Shaping a nanobody against a Bacteroides endonuclease/exonuclease/phosphatase family protein

The target is a Bacteroides protein of the endonuclease/exonuclease/phosphatase family, possibly a single domain of it. The site is a largely hydrophobic helical face with its neighbouring strands and loops, and the binder is a 121-residue nanobody. All structures here are predictions, and every effect on binding is computed from them rather than measured.

Target sequence: MESNIEDYVFCATHQSLTPEDQFLAVPLIEKALQNVDKPIFMAGDMNSAPASAPQLELAKHFATLNDTTSYTFPADRPNRCIDYIYGYSKNGYRFDVQYRKVIEDTISSDHRPVQVIVQVKGK

Starting nanobody: QVQLVESGGGSVQAGGSLRLSCAASGYTDSIKVTAWFRQAPGKGDERVAVIEIDDGSTNYADSVKGRFTISQDNAKNTVYLQMNSLKPEDTALYYCASVSLDPNGLISLNWGQGTQVTVSS

Residues are numbered sequentially along each chain, not by an antibody scheme. At the start, the nanobody's CDR1, CDR2 and framework lie against the target's helical residues L24, L28, K31 and A32, while CDR3 reaches from this face toward C11 and L17. Mutations always refer to the nanobody, and each mutant is built on and compared with the best design so far.

The first mutant is V33Y/N104V. V33 in CDR1 rests on target K31 and A32, and N104 in CDR3 grazes target F10. Predicted affinity falls. The model cannot place this mutant reliably, so its contacts are unknown. Tyrosine may be too large to lie against the helix, though either mutation could be responsible.

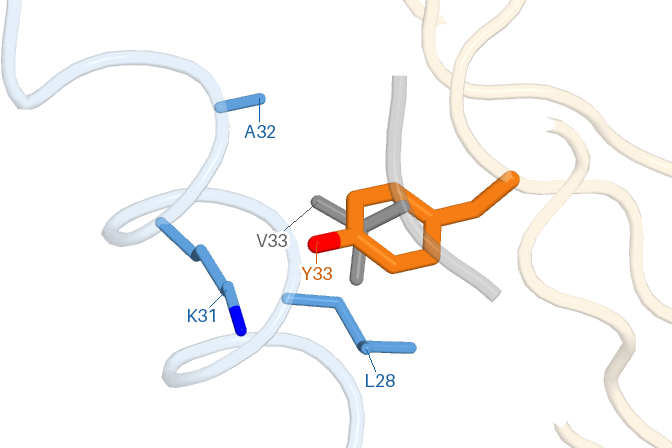
V33Y near target L28, K31 and A32, with the old side chain gray, the new one orange and target residues blue. These views use one predicted model apiece and draw its polar contacts as dashes; the discussion ignores those that don't recur across predictions.

I107Q changes a CDR3 isoleucine that sits against target C11 and L33. Predicted binding is weaker, with no dependable pose. Glutamine's amide needs hydrogen-bond partners, which these nonpolar neighbours probably cannot supply.

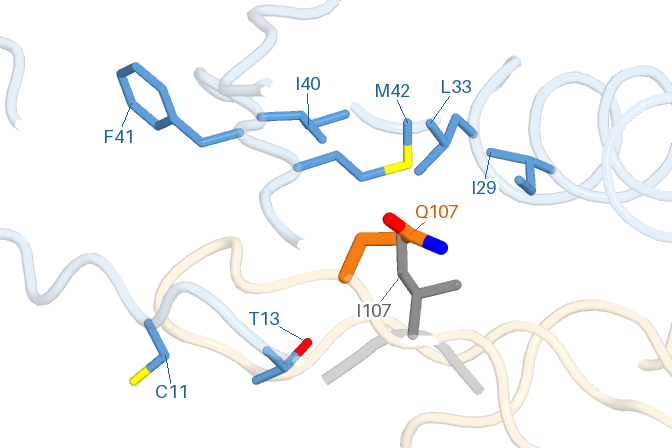
I107Q with target C11, I29, L33 and M42.

In K32W/L109F, the CDR1 lysine touches target A32 and the CDR3 leucine lies on target L17 and A25. The pair lowers predicted affinity and leaves the pose uncertain. Either rigid aromatic ring might crowd the interface.

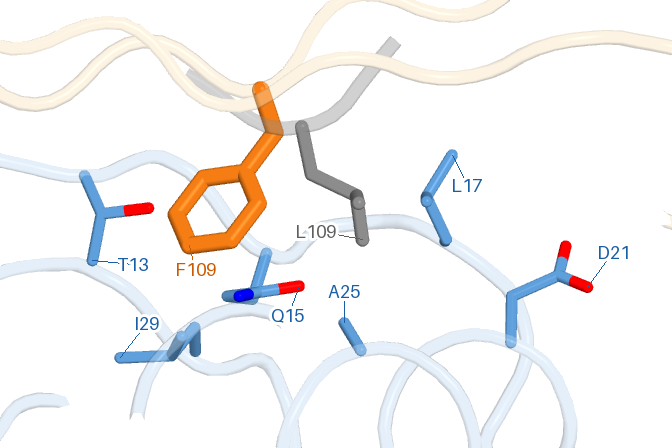
L109F beside target L17, A25 and I29.

S108R replaces a CDR3 serine that has no consistent target contact. Predicted binding is about the same, so the serine stays. The pose is too uncertain to show whether arginine finds a partner.

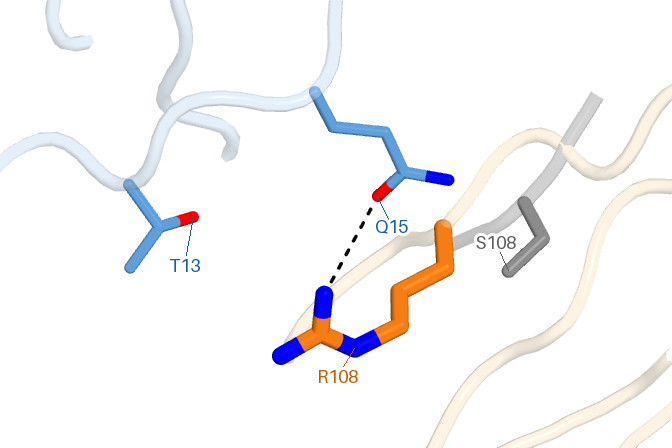
S108R near target T13 and Q15.

G105D/I107R alters a CDR3 glycine that brushes target F10 and C11, along with the isoleucine on target C11 and L33. Predicted affinity falls, and no reliable pose emerges. Burying charge at 107 would plausibly be costly, as glutamine also suggests, but losing glycine's flexibility could matter too.

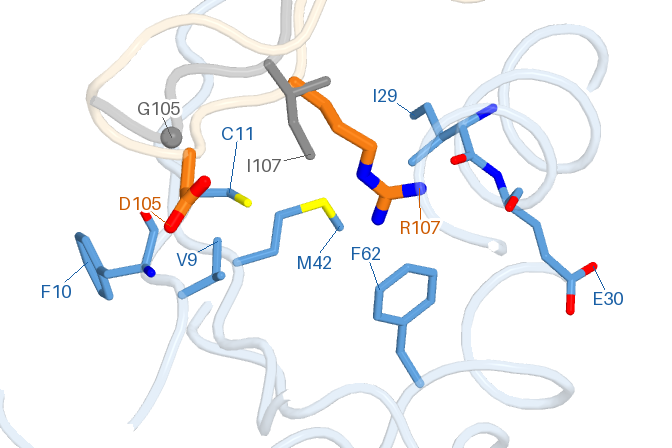
G105D/I107R laid onto the earlier design's pose, with target F10, C11, I29 and M42.

K32W/G105M revisits the lysine on target A32 and the glycine near target F10 and C11. This mutant has weaker predicted binding and an unsettled pose. Tryptophan at 32 and the loss of G105 have each now appeared in two unfavourable pairs, but neither has been tested alone.

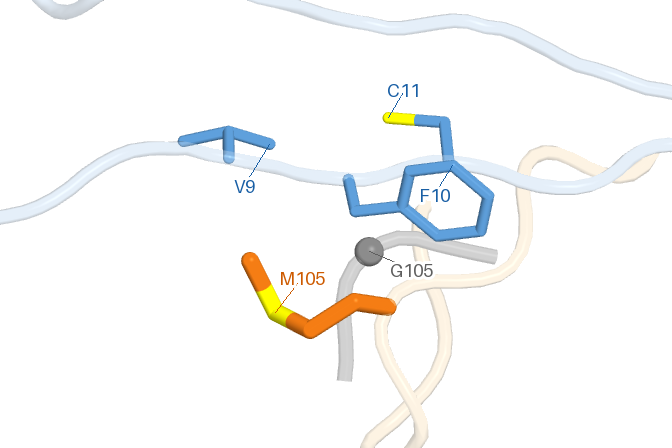
G105M next to target V9, F10 and C11.

I107L/S108P changes the isoleucine against target C11 and L33 and the uncontacted serine beside it. Predicted affinity drops, again without a trustworthy pose. Leucine keeps the hydrophobic character, whereas proline restricts the backbone and removes its NH, so proline is a reasonable but unproven suspect.

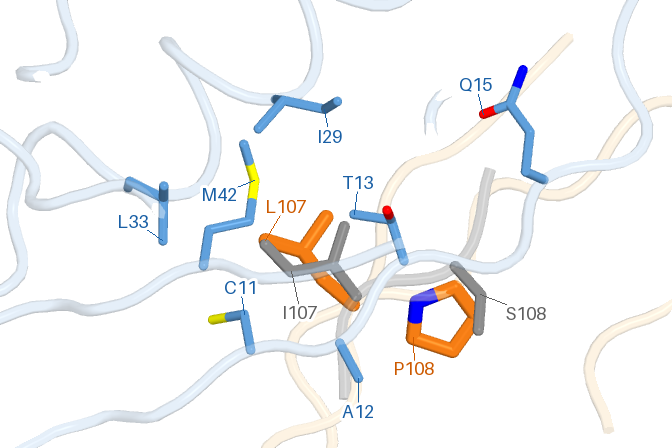
I107L/S108P with target C11, T13, Q15 and L33.

V99I adds a carbon to a CDR3 valine nestled against target L28, I29 and A32. Predicted affinity is essentially unchanged, and valine is kept. The pose is uncertain, but a slightly larger hydrophobic side chain seems tolerable here.

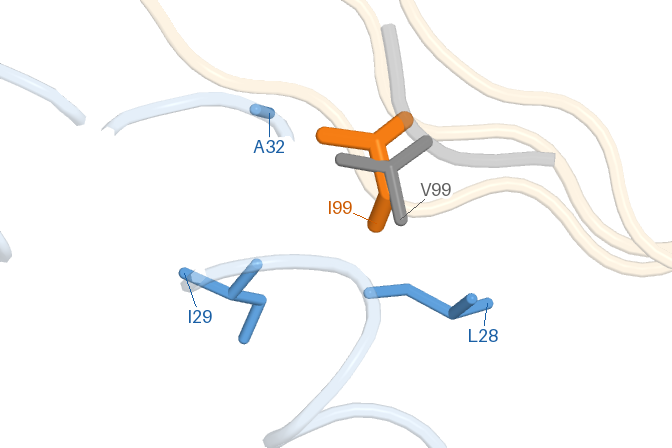
V99I against target L28, I29 and A32.

P103I replaces a CDR3 proline that makes no lasting contact with the target. Predicted binding holds level, and the mutation is not retained. Isoleucine finds no stable contact either, which probably explains the indifference.

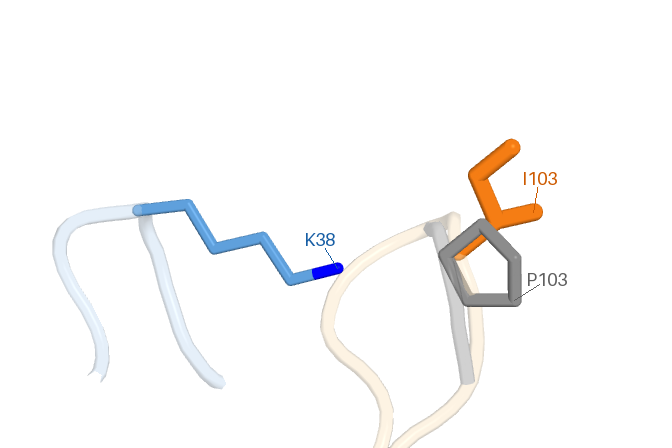
P103I near target K38, with the old binder laid onto the new pose.

In E52Y/V99S, the CDR2 glutamate forms a salt bridge with target K31 and a hydrogen bond to target Q34, while the valine lies on target L28, I29 and A32. Predicted binding weakens, and the mutant cannot be placed with confidence. Losing a charge pair or putting a small polar group on a hydrophobic patch could each account for it.

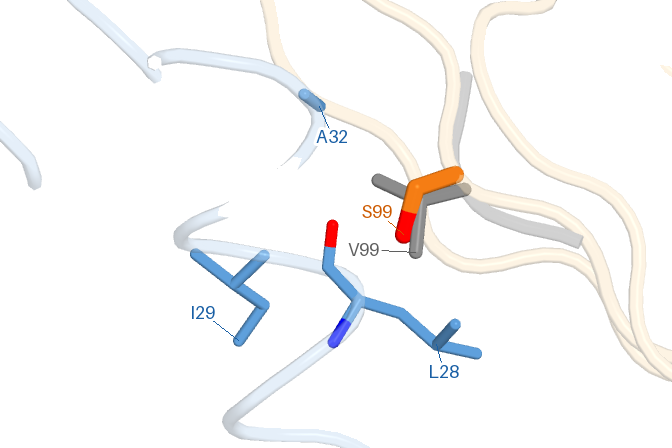
V99S facing target L28, I29 and A32.

N104R/I107L changes the asparagine grazing target F10 and the isoleucine on target C11 and L33. Predicted affinity rises sharply, making this the best design so far. The pose shifts. L107 now sits among target I29, L33, M42 and F62, and its backbone hydrogen-bonds to that of F41 in a target strand. R104 only skims target K38 and P39. In the framework, D45 gains packing and a backbone hydrogen bond with target E20, and R47 meets target L28, while E52 loses its bond to target Q34.

A hydrophobic side chain held in place by backbone pairing is a plausible source of the gain. Yet I107L also appeared in the unfavourable pair with S108P, and N104R is never tested alone, so the credit belongs to the two together.

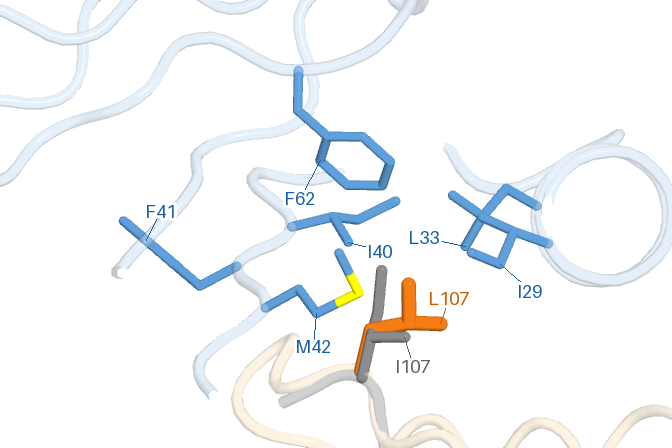
I107L among target I29, L33, F41, M42 and F62, with the old binder laid onto the new pose.

On this new background, V33M lengthens the valine that now touches target L28, K31 and A32. Predicted affinity falls. Methionine reaches the same residues, but R47 loses target P27 and V99 loses target I29. The longer chain may prop the nanobody away from the helix, which would also fit the earlier tyrosine result.

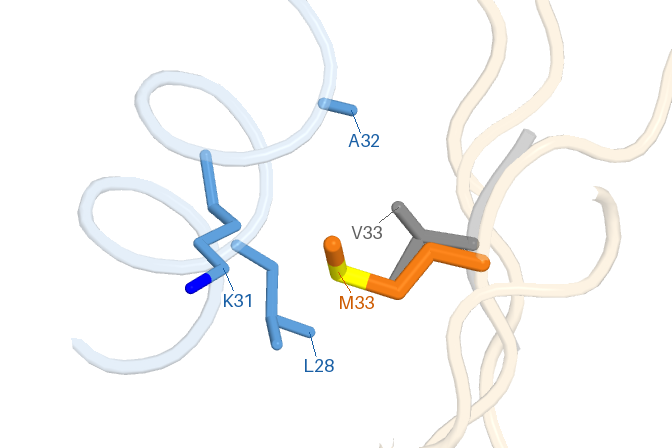
V33M against target L28, K31 and A32.

L106Y/L107E replaces the leucine resting on target F41 and the one that pairs with the F41 backbone amid target I29, L33, M42 and F62. Predicted binding is far weaker, and no credible pose remains. A carboxylate in that hydrophobic pocket is the likely cause, consistent with glutamine and arginine at 107, although the tyrosine may contribute.

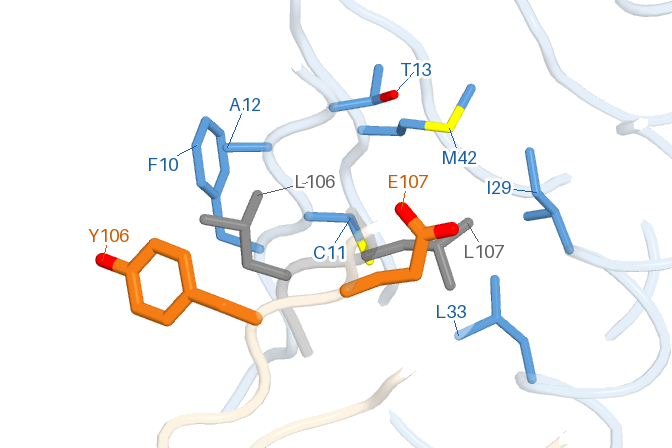
L106Y/L107E with target F10, I29, L33 and M42.

L101I moves the branch point of a CDR3 side chain that touches target V36. Predicted binding is stronger, and this becomes the best design so far. I101 lies on target A32, L107 trades target F62 for I40, and D45 gains target D21. Since size and polarity are unchanged, the benefit probably comes from a shape that seats the loop better.

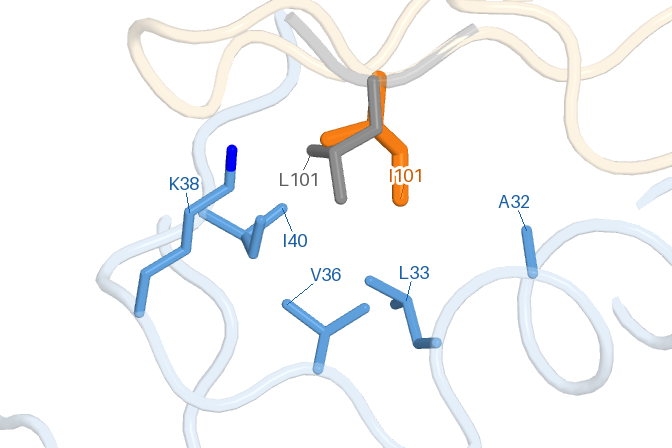
L101I with target A32, L33, V36 and I40.

P103L replaces the proline, whose backbone now accepts a hydrogen bond from target K38. Predicted affinity declines. Leucine has no consistent contact, and the pose moves. D45 exchanges target E20 and D21 for L24, R47 loses a hydrogen bond to the target L24 backbone, and E52 regains target Q34. Proline may hold the loop in shape for this pose, a role it would have lacked when P103I made no difference.

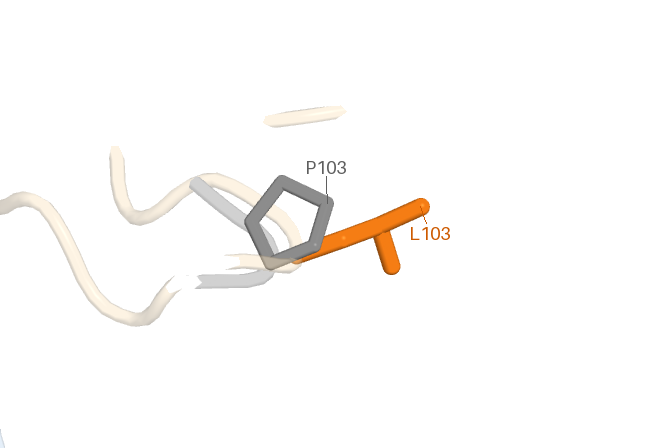
P103L, with the old binder laid onto the new pose and no target residue close enough to draw.

K32M/S108Y changes the lysine on target A32 and the serine that still has no regular partner. Predicted affinity rises, and both mutations are kept. M32 stays on target A32, and Y108 packs against target H14. I101 gains target I40, D45 gains target L24, and L107 adds a backbone hydrogen bond to target Q15. Meanwhile V33 loses target K31, F37 loses target L28, and D45 loses its bond to target E20. Methionine offers lysine's flexibility without the charge, and tyrosine adds a ring contact, so either could help.

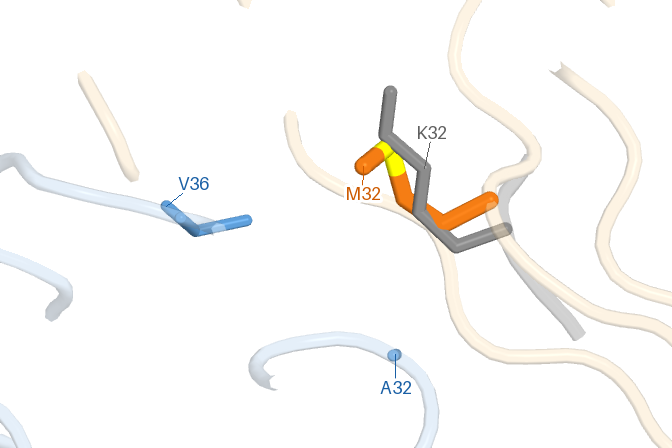
K32M near target A32 and V36.

This last mutant is the best overall, carrying K32M/L101I/N104R/I107L/S108Y. Its predicted binding is far stronger than the starting design's, though confidence in the modelled interface is only moderate.

Final nanobody: QVQLVESGGGSVQAGGSLRLSCAASGYTDSIMVTAWFRQAPGKGDERVAVIEIDDGSTNYADSVKGRFTISQDNAKNTVYLQMNSLKPEDTALYYCASVSIDPRGLLYLNWGQGTQVTVSS

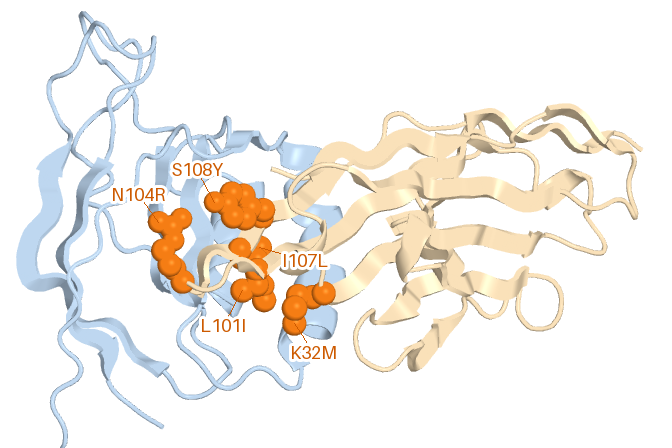
The final complex, with the target pale blue, the binder pale orange and side chains that differ from the start as orange spheres.

For this target, the predictions favor a hydrophobic CDR3 that also makes backbone hydrogen bonds. Position 107 is central, with leucine against target I29, L33, I40 and M42. The backbones of G105 and L107 pair with target F41, and those of L107 and L109 bond to target Q15. Around them, L106 covers target F10, H14 and F41, Y108 meets target H14, and L109 lies on target L17, A25 and I29. Isoleucine is preferred to leucine at 101, and R104 is supported only together with L107.

Along the helix, the predictions favor compact nonpolar side chains at 33, 35 and 99 for target L28 and A32, with methionine acceptable at 32 and framework F37, D45 and W111 on target L24. They argue against polar or charged residues at 107, extra bulk at 33, and replacing P103 once its backbone engages the target. Tryptophan at 32, phenylalanine at 109, serine at 99, proline at 108 and substitutions of G105 also deserve caution, although each was seen only alongside another mutation.